# Fitting a minibinder to a helical face and a strand edge

The surface covered by the binder has two parts: a helical face with several hydrophobic side chains, and a neighbouring strand whose edge offers backbone hydrogen bonds. It belongs to a UbiC transcription regulator-associated domain-containing protein from unclassified Caudoviricetes. All structures and outcomes here are computed, and none is measured.

Target sequence: MPTIIYSELLKKAVRSQIMIEIPEPVITDLKIEKIGITKDNIILARYSYYDEQNNYYSKTYKVGEITNE

Starting binder, 92 residues: DEEEENEYVIIIGVVNLEKKGKKKRKRVRRVGAKKYSPKRAEEGIEEAKKEAKKKYPDAKIIMVFQFRVPKKVPDEKIEMLVEIAEEIAKLQ

Structure prediction before any mutation:
């Protein structure tokens, strides 16, 4: 059962990370829809944007992983 | 093709120092942030655990975050990864 995280500070940080990895610098309206942690401790973010032709894209980004002690 | 060789892993340890009376919110402290090759990620995780226990021997919860990033990531962006880790640790 994934846990959804509600933090604007976290969204801002994750957005910045995604923008570094996306090879298309023209995308400036990228939005983080939600961030969650899976049962396997994988941190995922759903993000969306529109291209120049106003086509909508929604994708999932693997932010990272957690190992608990 | 694939660019696994153009990436590294950022390993960040975070501890929760929850003790001290109340419980209202967690006290999180970062232990460090280090770069490892993907092949050495397991080694980095173990080093982070050891360093966390050495620096905060009474910490109740140790979380180790692993972030895979392109090698061209500037050092200032590593701090954003630390912020991600700390925010998530506060919510646990």
């Amino acid at each position: 059962m994934p846990t959804i995280i509600y933090s604007e500070l976290l969204k801002k940080a994750v957005r910045s990370q995604i923008m570094i990895e996306i090879p298309e610098p023209v995308i400036t309206d990228l939005k983080i829809e939600k961030i969650g942690i899976t049962k396997d401790n994988i941190i995922l973010a759903r993000y969306s944007y529109y291209d120049e032709q106003n086509n909508y894209y929604s994708k999932t980004y693997k932010v990272g992983e957690i190992t608990n002690e | 093709d694939e660019e696994e060789e153009n990436e590294y892993v950022i390993i960040i340890g975070v501890v929760n120092l929850e003790k001290k009376g109340k419980k209202k919110r967690k006290r999180v402290r970062r232990v460090g942030a280090k770069k490892y090759s993907p092949k050495r990620a397991e080694e980095g995780i173990e080093e982070a655990k050891k360093e966390a226990k050495k620096k905060y021997p009474d910490a109740k919860i140790i979380m180790v975050f692993q972030f895979r990033v392109p090698k061209k990531v500037p050092d200032e962006k590593i701090e954003m990864l630390v912020e991600i880790a700390e925010e998530i640790a506060k919510l646990q």

At the start, the binder's strand 3 pairs with the target's E65, T67 and E69, while its helix 2 lies along the helical face. Each round swaps binder residues in the incumbent, the best design so far, and is judged against it.

## Round 1

Consider I61K/L91W. Does it raise, lower, or preserve binding?

Prediction: Raises it. On strand 3, I61 has no steady contact, whereas K61 grazes target N68. On helix 2, L91 rests on target I5, whereas W91 only brushes I5 and S7. Binder M80 also gains target A13. These light contacts do not readily explain the gain. Both swaps enter the incumbent.

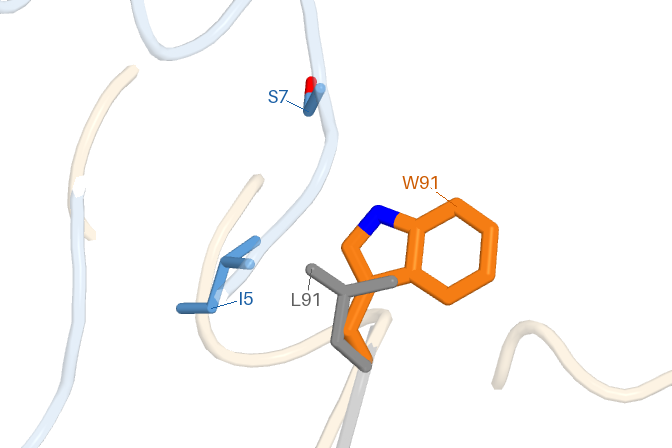
L91W beside target I5 and S7, with the old side chain gray, the new one orange and target residues blue. Dashes in these pictures mark polar contacts in a single prediction; the text counts only contacts that most of the models share.

## Round 2

Would R27K/V64I help or hurt the interaction?

Prediction: Neither, really. Loop position 27 makes no steady contact with either side chain. I64 keeps the strand's backbone hydrogen bond to target T67, which needs no particular side chain. The incumbent stays.

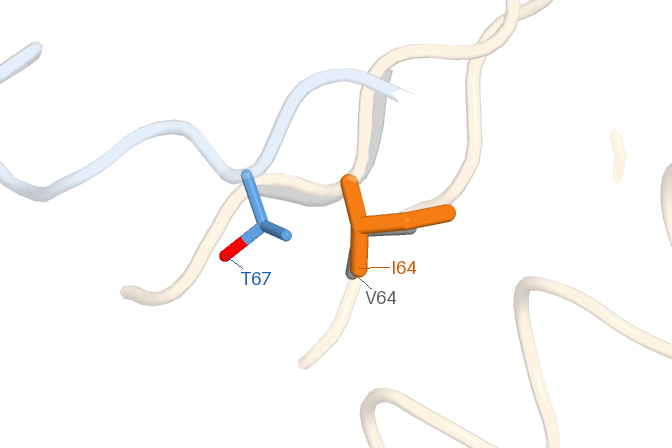
V64I beside target T67.

## Round 3

Assume E83K/I88K were introduced. Is binding predicted to drop?

Prediction: Yes, sharply, and the variant cannot be placed with confidence. On helix 2, E83 only skims target A13, but I88 nestles against target I5, L10 and I43. Burying a charge there is the likely cost, though the swaps are not separated. Both are discarded.

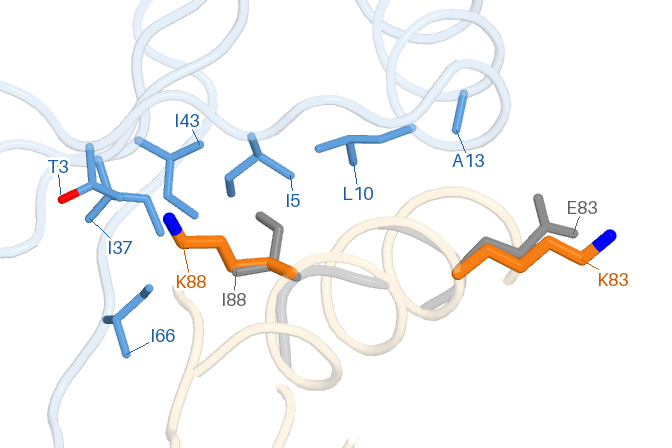
E83K/I88K laid onto the earlier pose, near target I5, L10, A13 and I43.

## Round 4

Consider K49R/K77R. Does binding rise, fall, or hold?

Prediction: It holds. On helix 1, arginine keeps the charge and the salt bridge to target E69. On helix 2, R77 still leans on target I20 and adds a hydrogen bond to S16. Binder I62 and I84 lose contacts, perhaps offsetting that addition. The incumbent stays.

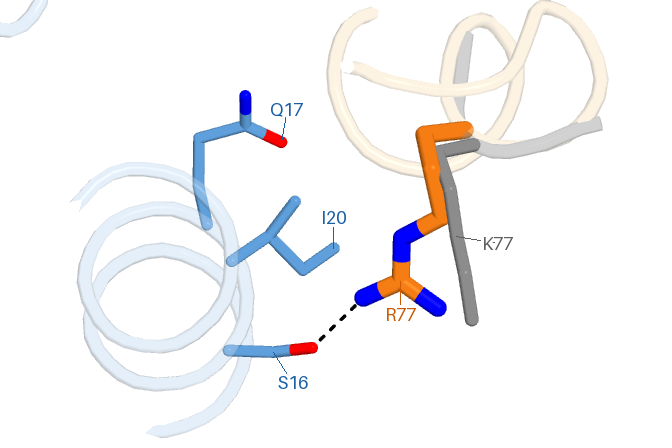
K77R beside target S16, Q17 and I20.

## Round 5

Would I45E/I88L help or hurt?

Prediction: Hurt, badly. On helix 1, position 45 trades packing against target T67 for a hydrogen bond to it. L88 keeps target L10 and I43 but loses I5. Either the new charge or leucine's different branching could be responsible. Neither swap is kept.

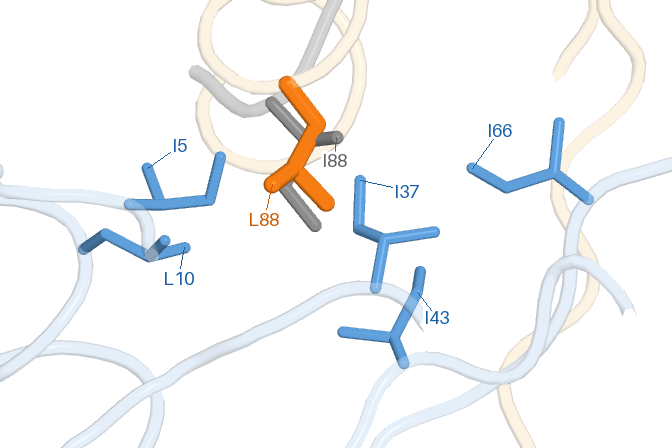
I88L among target I5, L10, I37, I43 and I66.

## Round 6

Assume Q66Y/M80L were introduced. Is binding predicted to drop?

Prediction: No, it stays level. Y66 keeps the backbone bond to target E65 and adds side-chain packing there. L80 retains methionine's contacts with target A13 and S16 and reaches Q17. The extra contacts bring no clear benefit, so the incumbent stands.

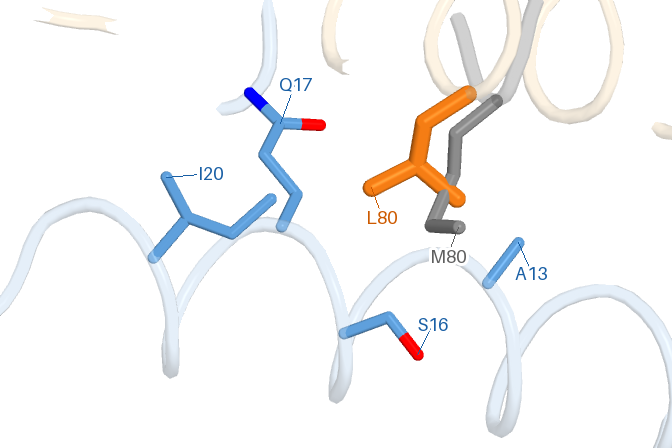
M80L beside target A13, S16, Q17 and I20.

## Round 7

Consider V64M/P70I/Q92L. What happens to binding?

Prediction: It is preserved. M64 adds packing to its backbone bond with target T67. Loop residue I70 stays against target E21 and gains a hydrogen bond through the backbone. Terminal L92 settles on target I37, which glutamine only grazes. The contacts suggest more gain than appears, and the incumbent stays.

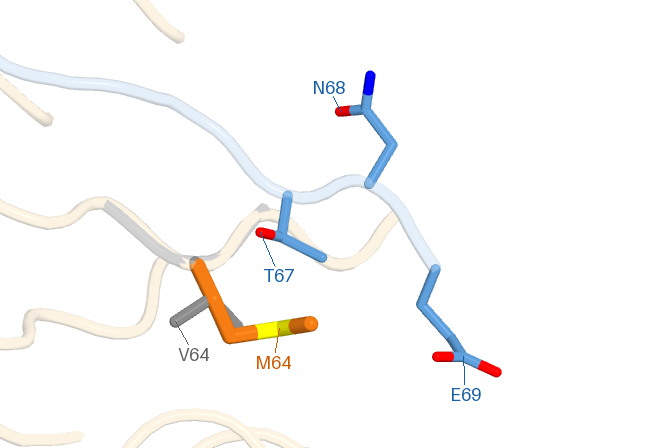
V64M beside target T67, N68 and E69.

## Round 8

Would F67M/K77Y help or hurt?

Prediction: Hurt. On strand 3, F67 lies against target V63 and G64, which methionine hardly reaches. Y77 keeps target I20, but binder V73, I84 and E87 each lose packing. Removing the broad ring at 67 plausibly loosens the fit, although Y77 may contribute. Both swaps are dropped.

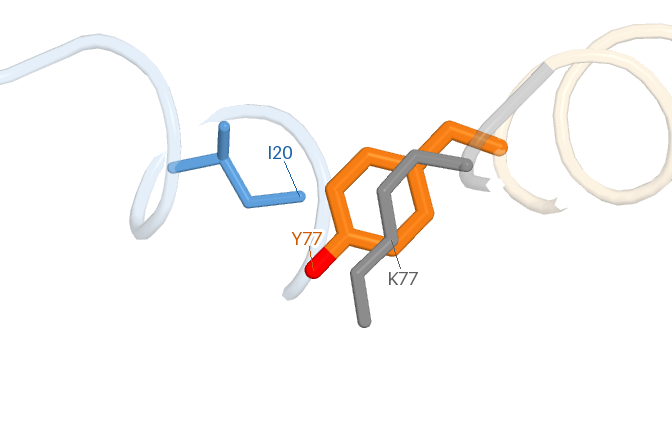
K77Y beside target I20.

## Round 9

Assume F67Y/E83T were introduced. Is binding predicted to drop?

Prediction: No, it holds steady. Y67 keeps an aromatic ring on target V63, though it loses G64. T83 rests on target L9, where glutamate only skims A13. Tyrosine seems an adequate stand-in in this pairing. The incumbent remains.

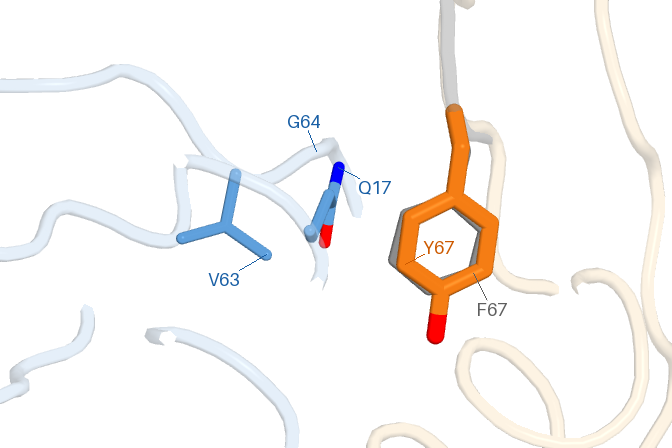
F67Y beside target Q17, V63 and G64.

## Round 10

Consider Q66V/I78L/E87L. Does it raise, lower, or preserve binding?

Prediction: Preserves it. V66 keeps the backbone bond to target E65, and position 78 makes no steady contact before or after. On helix 2, L87 gives up glutamate's hydrogen bond to target S7 but still covers L9 and L10, which suit a hydrophobic partner. Nothing is carried forward.

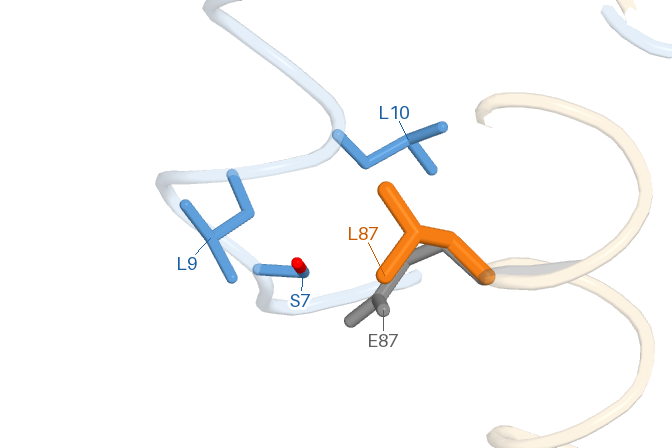
E87L beside target S7, L9 and L10.

## Round 11

Would K61E/L81Q/I88K help or hurt?

Prediction: Hurt severely, leaving no reliable pose. The swaps reverse a charge near target N68, replace a leucine resting on target Q17, and again put lysine at the hydrophobic patch. I88K, shared with round 3, is the leading suspect but is never tested alone. The incumbent stays.

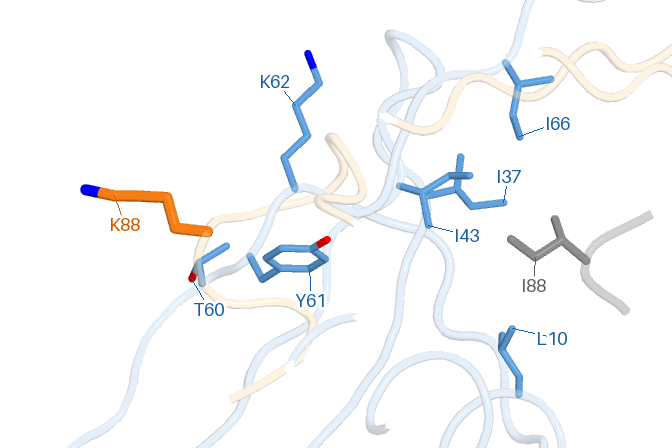
I88K laid onto the earlier pose, near target L10, I37, I43 and I66.

## Round 12

Assume L81M/E87I were introduced. Is binding predicted to drop?

Prediction: No, it is about unchanged. M81 touches target Q17 more lightly than leucine does. I87 loses target S7 while keeping L9 and L10. As in round 10, the hydrogen bond from position 87 looks dispensable. The incumbent stays.

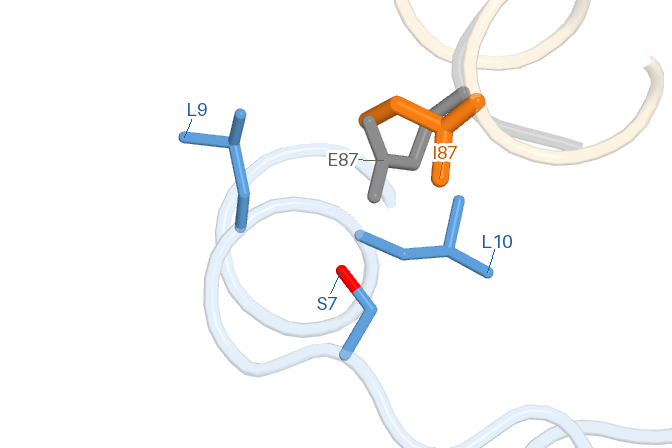
E87I beside target S7, L9 and L10.

## Round 13

Consider Q66T/K77L/M80E. Does binding rise, fall, or hold?

Prediction: It rises, and the binder shifts on the target. T66 keeps its strand pairing and adds a hydrogen bond to target E65's backbone. Position 77 leaves target I20 for L9 and L10, a natural match for leucine. Position 80 leaves target A13 and S16 to bond with S7 and rest on L9.

Binder I62, M63 and F65 lose some packing, while binder N6 reaches target I20. Binder E7 bonds to target Q17 but sits near the like charge of E21. No single swap can take the credit, and all three enter the incumbent.

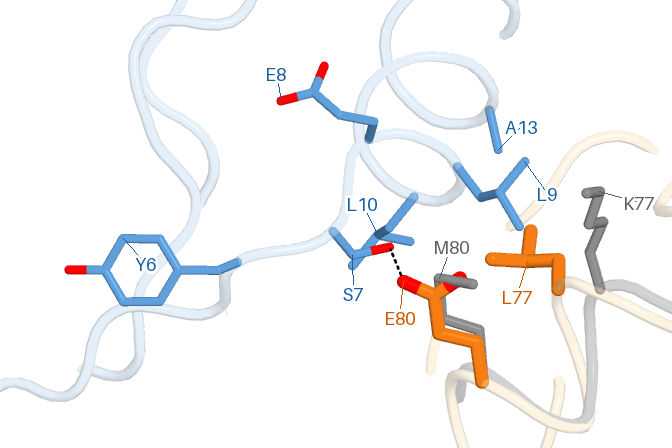
K77L/M80E with the old binder laid onto the new pose, near target S7, L9, L10 and A13.

## Round 14

Would E7Y/Y8I help or hurt?

Prediction: Help. Loop residue Y7 packs against target Q17 instead of hydrogen bonding to it, and removes the negative charge near target E21. Position 8, on strand 1, has no steady contact either way. Binder M63, V69 and P70 gain packing, while R68 loses some contacts. Relief of repulsion is a plausible cause, though I8 could act indirectly. Both swaps are kept.

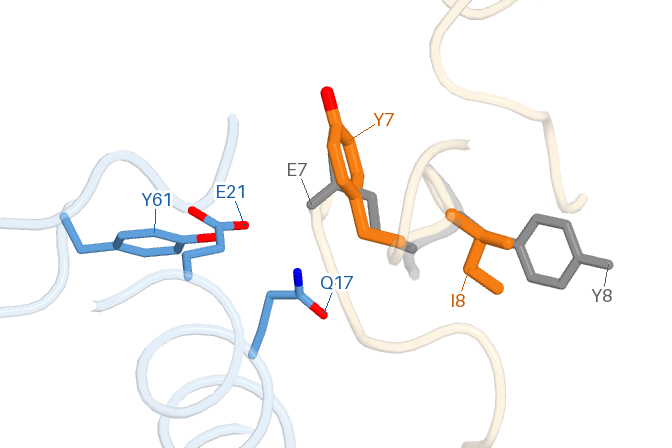
E7Y/Y8I with target Q17, E21 and Y61.

## Round 15

Assume E43K/V64I were introduced. Is binding predicted to drop?

Prediction: No, it stays level. Binder position 43, on helix 1, makes no steady contact with either charge. I64 again keeps the backbone bond to target T67. Binder I45 loses its packing on T67 with no evident cost. The incumbent stays.

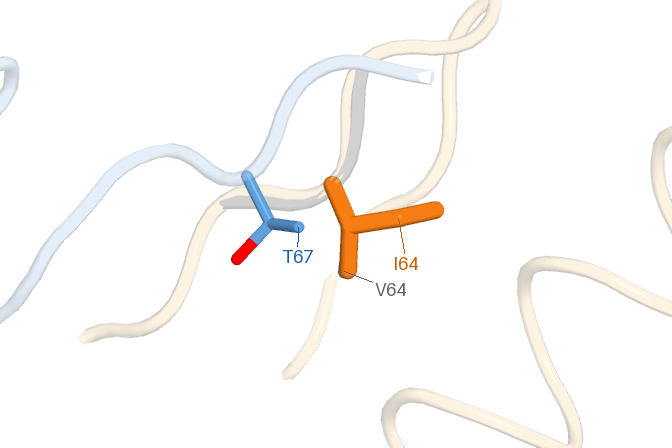
V64I beside target T67.

## Round 16

Consider F67V/L81F. What happens to binding?

Prediction: It falls steeply. In the shifted pose, F67 sits against target L10, I43 and V63, whereas the smaller valine only grazes I43, V63 and G64. F81 keeps leucine's contact with target L10. Binder I45 and V69 lose packing. An underfilled pocket at 67 would agree with round 8, though F81's bulk may also matter. Both swaps are discarded.

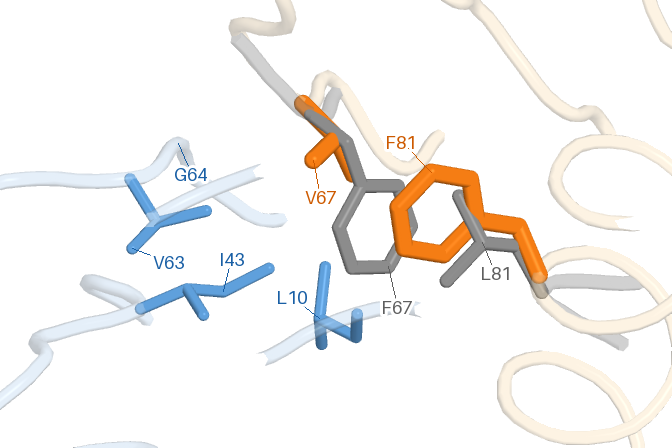
F67V/L81F beside target L10, I43, V63 and G64.

## What this target wants

The best design comes from round 14 and carries E7Y/Y8I/I61K/Q66T/K77L/M80E/L91W. It is predicted to bind far better than the start, with a confidently modelled interface.

Final binder: DEEEENYIVIIIGVVNLEKKGKKKRKRVRRVGAKKYSPKRAEEGIEEAKKEAKKKYPDAKKIMVFTFRVPKKVPDELIEELVEIAEEIAKWQ

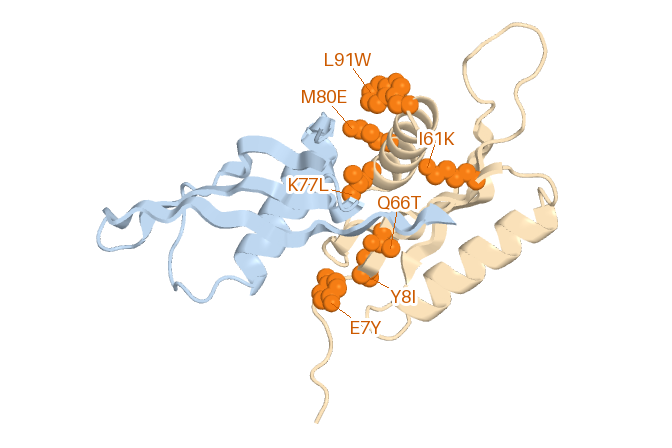
The final complex, with the target pale blue, the binder pale orange and side chains that differ from the start as orange spheres.

The predictions favor a binder that pairs with the target's strand edge, through the backbones of binder I62, V64, T66 and R68. Side chains at 64 and 66 have some latitude. Positive partners suit the target's glutamates: binder K49 and K53 meet E69, and R68 meets E21.

They also favor hydrophobic cover, with an aromatic ring at binder 67 against target L10, I43 and V63, and isoleucine at 88 by target I37. Binder L77, L81 and I84 cover target L9, L10 and I5. Around this core, binder E80 bonds to target S7, and neutral Y7 rests on target Q17.

The changes to avoid, judging from combined swaps, are lysine at binder 88, a smaller nonaromatic residue at 67, the I45E/I88L pair, and negative charge near target E21. Extra contacts alone often leave predicted binding unchanged.